The target is a DUF4219 domain-containing protein from Phaseoleae.

Target sequence: MANLANSVSLPQLTKKVNFDNWSVQMRALLGSQDVWDVVESGYEEPTDDEGQTAAQLAALKKTRVKDKSALYILYRAVDESGFEKIVNAKSSKEAWQILEKVYKGDNRVKQVRLQTLRSEFESLRMEEKERVSEYISRVEAVANQICRNGEELPASRVVEKILRSLTDDFESIVCAIEESKDLSKLSVEECRNRNRDGTTIQKETGFEKRFWSRHHSLFWKTTEKP

Starting minibinder: PSEEERAEADALMGELMKELLEEYPNSLRKAIHIFLKMFLANRDKFSEKTRRKVYKVAGMAKVMLEMSDDEDETKDEYQDIASEILDIMKNN

Computed backbone of the complex, before any changes:
């Protein structure tokens, strides 16, 4: 007896999720269910079923069941947007490939951008004629870009960078310490928030009428024919 | 429909599934079948968000039935309604 509520909690693939992380978890799950092989390698559908032996038909049926099992798992593991992309897939292999093409590409572009931004962040240093306030603005600009590309960068790390990358003169250090108290109050949540956020036949006929009546929805269509 | 009518319709879908599970405690298949039928009859009253969730449920129902070895005579009927819902989704 299948029970949808009895399912193990699955990782969900969304635009926000790192595809590589999701795929590692999914490969492990599909492997544990003995269906990863069909996803990875696929299987051949014969062009003419009438040329098959009884043993070949039994094996094909078993493989088809495995493929549908894998596809079910994939449907559960994606949000509505992901489902729409794979609904027309004829096999779990095709579904996997679609997901990979769509989500891995997006993730890769973000990772390249992040790598560039991290390099910029690490190389930031206060210039000798630059005011501390001007330097902090440059650091905050790069930090905000990192946030917009999906990496959390806590204010403490921004403060730490500022302090470690100052010029060596004493007055710059003192000014940075004083201004770092104000920076601890700053939030990069704006980037995150931009990217943010489911008995019998007679009984059946009676149910619809009772439901709609109970909810005062008499204008709602029923499945009954007029 | 107004935004208030859509919100009421969306809320009723949650109540509908809950009441179907209580009415058919031993048959998830039947509960889902009736759910999809009632959805289809009233598709235009729901928000796009709700419709997309139901389309996913229809897809899962279809694959679940395809995995079954059961030759239950209602199986084809259940598959037909799920397929119809998915076809509607694809043509939008």

All structures and binding effects described here were predicted by computation, not measured in experiments.

## Mutant 1

Upon Leu28Ala + Lys45Leu + Lys56Glu, the complex was predicted to form less readily than with the starting binder, the initial parent. Lys56 had hydrogen-bonded to the target's Val78 backbone and rested against its Phe83. Lys45 had leaned on target Trp220, while Leu28 was peripheral. The mutant could not be placed reliably, and no single swap could be blamed.

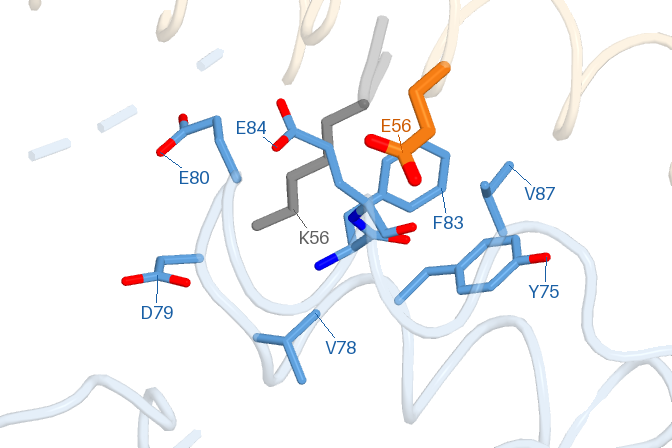
Lys56Glu overlaid on the parent's pose, with the old side chain gray, the new one orange and target residues, including Val78 and Phe83, blue. Each close-up shows one of several predicted models, with close polar atoms joined by dashes; the description keeps to bonds found in a majority of the models.

## Mutant 2

The Glu15Ala + Lys45Ser + Arg52Glu mutant was expected to bind less avidly than the parent. Its placement was uncertain. Reversing the charge of Arg52 presumably broke its salt bridge to target Glu84, though shortening Lys45 or the marginal Glu15 may also have mattered.

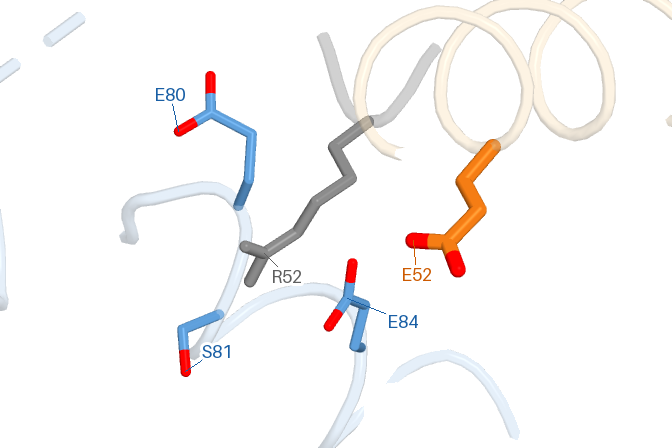
Arg52Glu overlaid on the parent's pose beside target Glu80, Ser81 and Glu84.

## Mutant 3

Carrying Met60Trp, the binder was impaired in predicted binding. Met60, on helix 3, had nestled against target Tyr72, Tyr75 and Arg76. No dependable pose emerged, but a rigid indole may be too bulky for a space that suits flexible methionine.

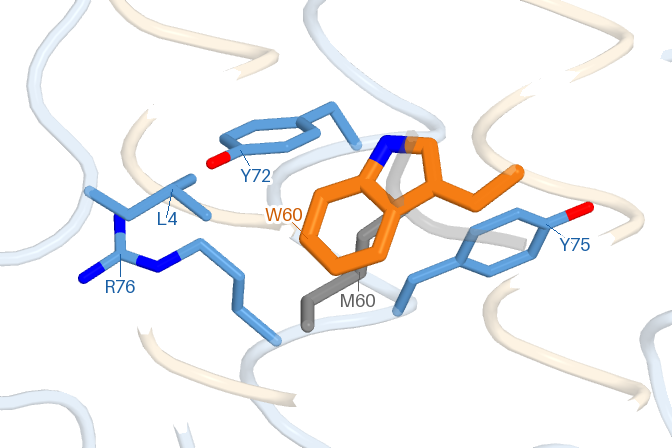
Met60Trp overlaid on the parent's pose among target Tyr72, Tyr75 and Arg76.

## Mutant 4

With Lys30Leu, computed affinity held roughly steady. The pose shifted, but neither side chain at this helix 2 position engaged the target consistently. The swap was not kept.

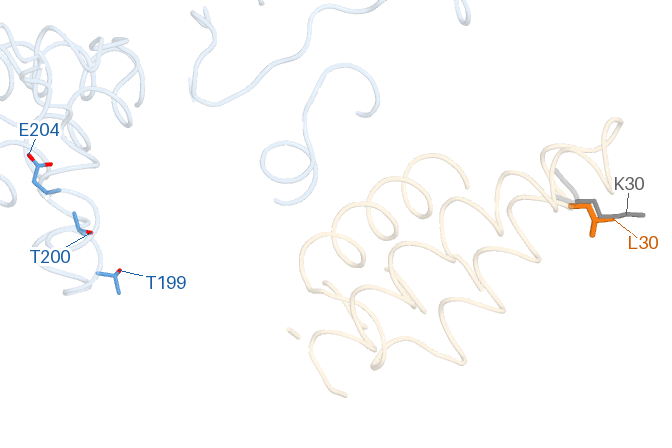
Lys30Leu with target Thr199, Thr200 and Glu204.

## Mutant 5

Upon Lys53Trp + Lys56Thr + Gly59Met, the modelled complex formed less readily. Lys53 had lain against target Glu80, and Gly59 had grazed target Tyr75 and Phe83. Added bulk there or lost reach at binder position 56 could be responsible, though the mutant's geometry was unresolved.

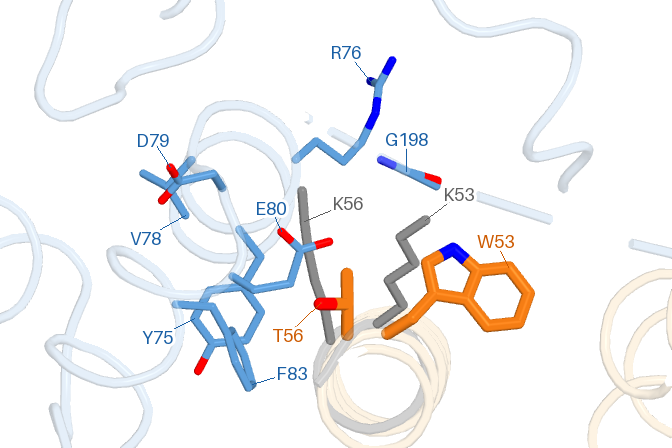
Lys56Thr and Lys53Trp overlaid on the parent's pose near target Val78, Glu80 and Phe83.

## Mutant 6

The Lys56Glu mutant was predicted to bind less avidly than the parent. This swap from mutant 1 was thus harmful alone, again leaving no trustworthy pose. Glutamate cannot donate a hydrogen bond to the target's Val78 backbone, and nearby target Asp79 and Glu80 probably repelled it.

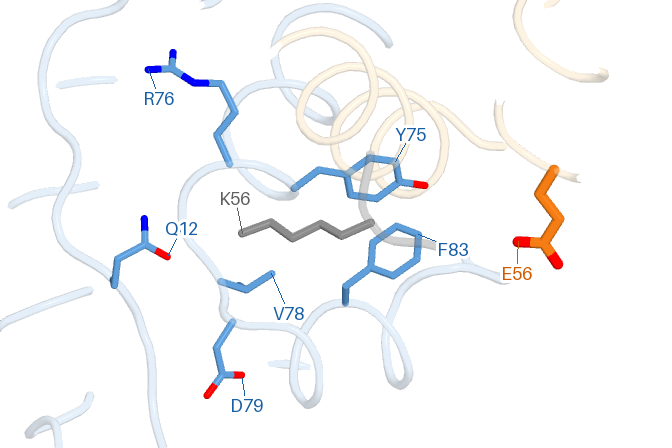
Lys56Glu overlaid on the parent's pose near target Val78, Asp79 and Phe83.

## Mutant 7

Carrying Met60Asp, the binder showed weaker computed binding. It found no clear placement, and a short, charged side chain would be expected to cover the target's Tyr72 and Tyr75 poorly. Together with Met60Trp, this suggested a need for both hydrophobicity and moderate size.

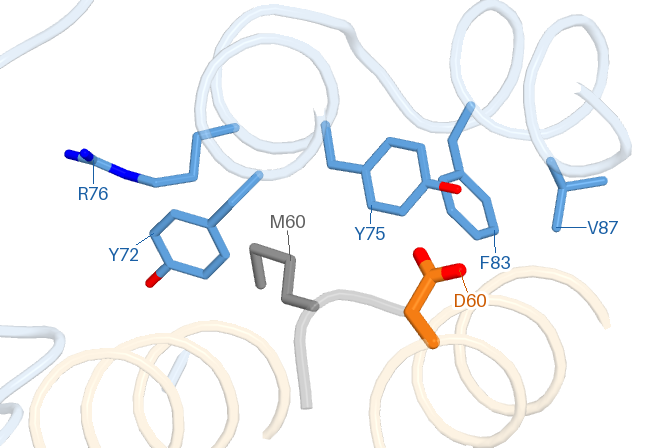
Met60Asp overlaid on the parent's pose among target Tyr72, Tyr75 and Arg76.

## Mutant 8

With Glu19Trp + Lys56Met + Gly59Met, predicted affinity fell. Glu19 had formed a salt bridge with target Arg214 and a hydrogen bond with target His215. Losing that carboxylate, losing the Lys56 amine or crowding position 59 were all plausible causes, with no reliable pose to distinguish them.

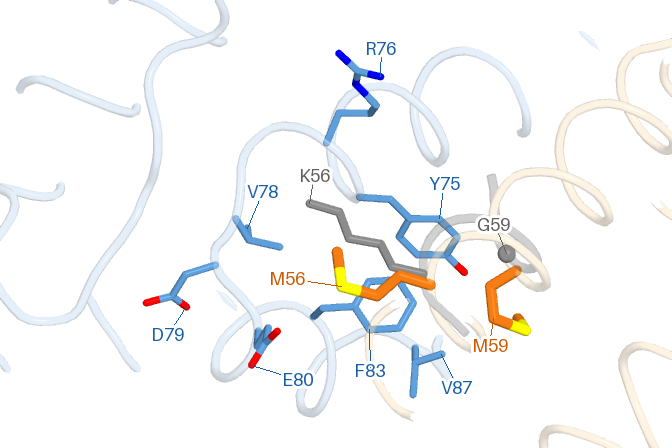
Lys56Met and Gly59Met with target Tyr75, Val78 and Phe83.

## Mutant 9

Upon Lys53His, the complex was predicted to form far more readily, and this mutant became the parent. Histidine hydrogen-bonded to target Glu80, which lysine had only rested against. The pose also moved, separating binder Leu12 from target His215 and Trp220, so the new bond may be only part of the explanation.

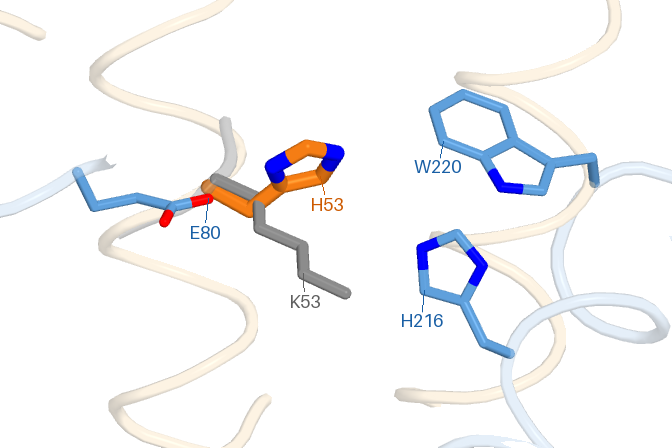
Lys53His near target Glu80, His216 and Trp220, with the old binder overlaid on the new pose.

## Mutant 10

The Leu12Lys mutant was expected to bind about as well as the parent. Leu12 no longer had a lasting target contact, and lysine made none despite a shift in pose. The parent was retained.

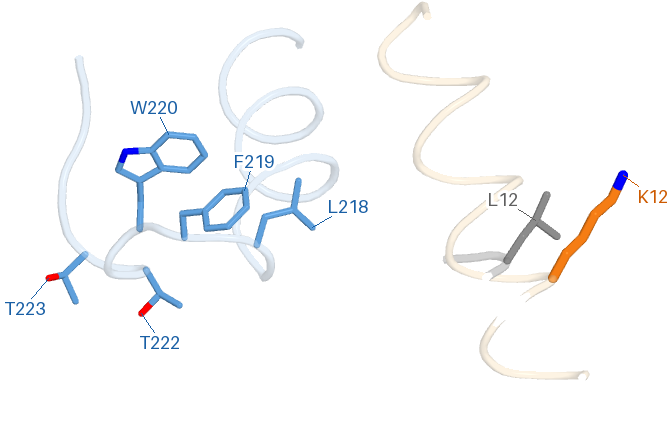
Leu12Lys with target Leu218, Phe219 and Trp220.

## Mutant 11

Carrying Leu16Phe + His53Lys + Met64Val, the binder was greatly improved in predicted binding and became the parent. The restored Lys53 touched target Glu80 without histidine's hydrogen bond. Val64 met target Tyr72 as methionine had, and binder position 16 had no stable contact before or after.

As the pose shifted, binder Glu77 reached target Tyr72, binder Asp69 lost its salt bridge to target Lys61, and binder Leu86 and Met89 left target Phe83. The smaller valine may have let helix 4 settle differently, but the contacts did not clearly explain so large a gain.

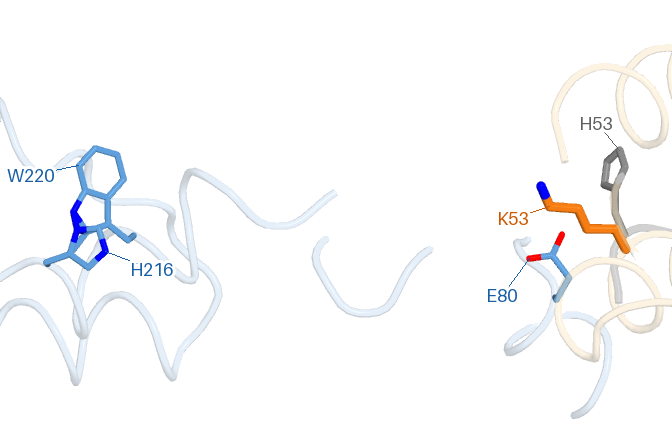
His53Lys with target Glu80, His216 and Trp220.

## Mutant 12

With Lys56His, computed affinity stayed about level, and the swap was not carried forward. Histidine kept the parent's hydrogen bond to the target's Tyr75 backbone and lost the one to Val78, while lying against target Val78, Asp79 and Phe83. Elsewhere, binder Met67 reached target Tyr72 and binder Glu84 paired with target Arg76, perhaps compensating.

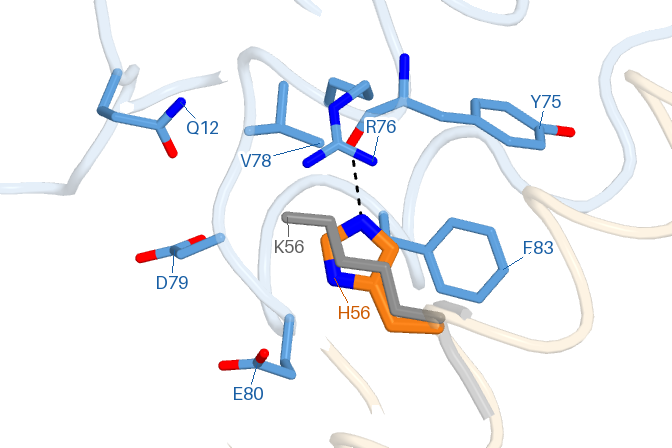
Lys56His with target Tyr75, Val78, Asp79 and Phe83.

## Mutant 13

Upon Val63Glu + Glu77Leu + Asp80Arg, the modelled complex formed far less readily. Val63 had sat among target Lys68, Leu71, Tyr72 and Tyr75, Glu77 had touched that same Tyr72, and Asp80 had formed a salt bridge with target Arg76. No pose was convincing, but burying a carboxylate and facing arginine with arginine were both likely costs.

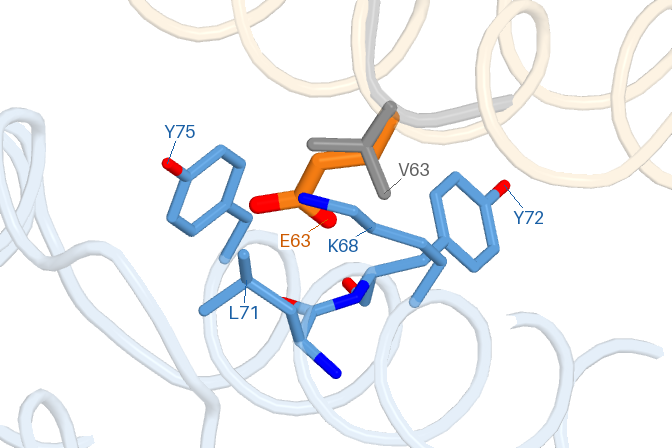
Val63Glu overlaid on the parent's pose among target Lys68, Leu71, Tyr72 and Tyr75.

## Mutant 14

The Met67Phe mutant was predicted to bind less avidly than the parent. The ring kept methionine's contacts with target Lys68 and Ser69 and added target Val65 and Tyr72. However, the binder shifted and its Lys56 lost the hydrogen bond to the target's Tyr75 backbone, suggesting that extra bulk disturbed a more valuable interaction.

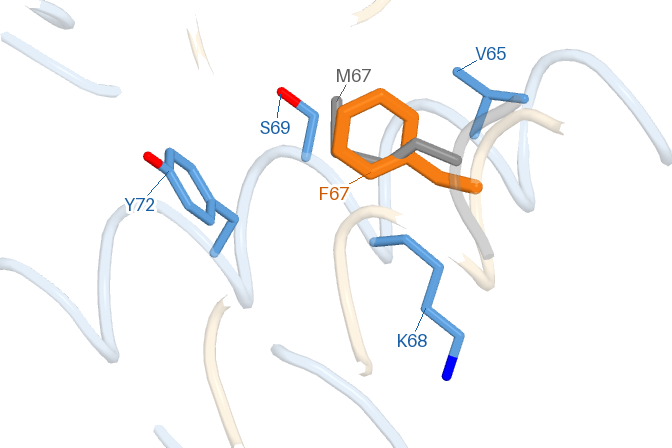
Met67Phe with target Val65, Lys68, Ser69 and Tyr72.

## Mutant 15

Carrying Arg52His + Asp76Gln + Ile81Glu, the binder was severely impaired in computed binding. His52 made a hydrogen bond to target Glu84 in place of the salt bridge, Gln76 lost aspartate's hydrogen bond to target Asn6, and Glu81 lost isoleucine's faint contact with target Tyr72. In the altered pose, binder Glu77 also left that tyrosine, while binder Leu86 regained target Phe83. The losses may have added up.

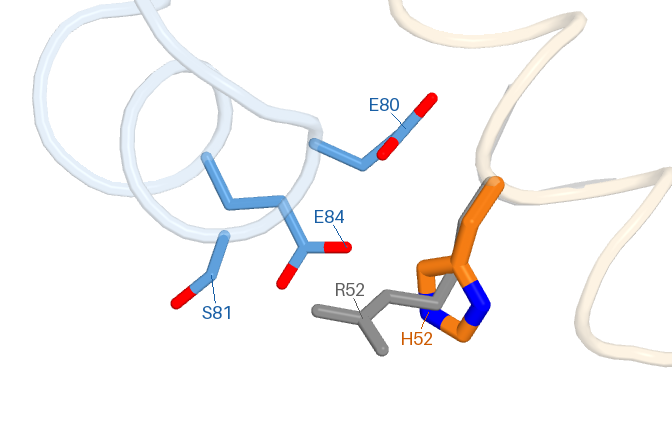
Arg52His with target Glu80, Ser81 and Glu84.

## Mutant 16

With Arg52Ile + Lys56Ile + Met67Ile, predicted affinity fell sharply. The binding geometry was uncertain, but isoleucine could supply neither the salt bridge to target Glu84 nor the hydrogen bonds to the target's backbone. Its branching may also have fitted poorly at binder position 67.

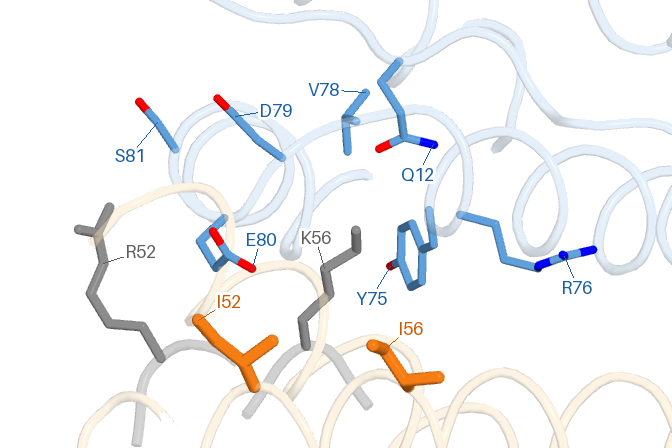
Lys56Ile and Arg52Ile overlaid on the parent's pose near target Tyr75, Val78 and Glu80.

## Mutant 17

Upon Lys56Ile + Glu77Asn + Asp80Asn, the complex was expected to form far less readily. The swaps removed the amine that bonded to the target's backbone, shortened the side chain against target Tyr72 and neutralized the partner of target Arg76. The mutant could not be positioned with confidence, and each swap's share remained unknown.

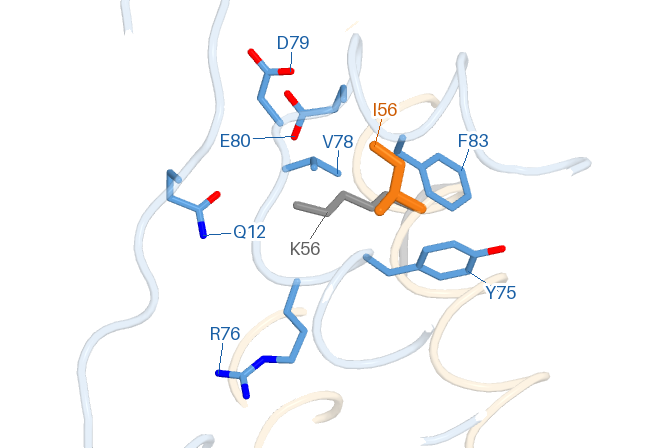
Lys56Ile overlaid on the parent's pose near target Tyr75, Val78 and Phe83.

## The best design and what the predictions favor

Mutant 11 ranked best, with predicted binding far above the start. Because position 53 had reverted, it differed from the start only by Leu16Phe + Met64Val, neither of which was tested alone.

Final sequence: PSEEERAEADALMGEFMKELLEEYPNSLRKAIHIFLKMFLANRDKFSEKTRRKVYKVAGMAKVVLEMSDDEDETKDEYQDIASEILDIMKNN

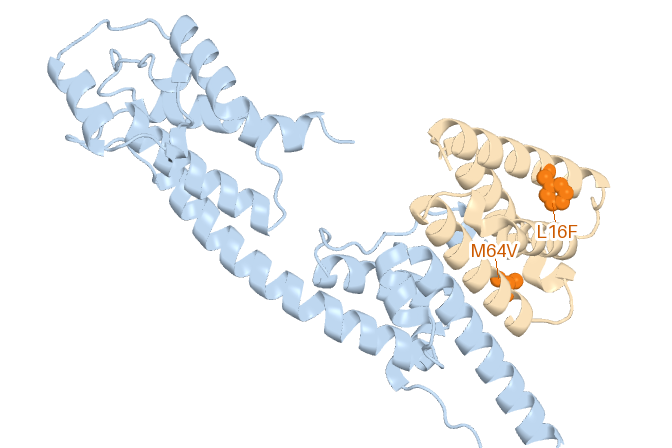
The whole final complex, with the target pale blue, the binder pale orange and the changed side chains, Phe16 and Val64, as orange spheres.

The predictions favor a binder whose helices 3 and 4 engage the target mainly from Lys68 to Glu84. At the centre, they favor moderately sized hydrophobic side chains, with binder Met60, Val63, Val64 and Met67 covering the patch around target Lys68, Tyr72 and Tyr75. Binder position 56 appears to need a hydrogen-bond donor that reaches the target's backbone, either lysine or histidine. Both also served at binder position 53, beside target Glu80.

Around that centre, the favored model pairs binder Arg52 with target Glu84, binder Glu66 with target Lys68, binder Asp80 with target Arg76, binder Asp76 with target Asn6 and binder Glu77 with target Tyr72, although none of these was probed singly.

Single swaps argue against tryptophan or aspartate at binder position 60, phenylalanine at 67 and glutamate at 56. Combined swaps argue, less directly, against a charge at 63, a nonpolar residue at 56 and the removal of the charges at 52 and 80.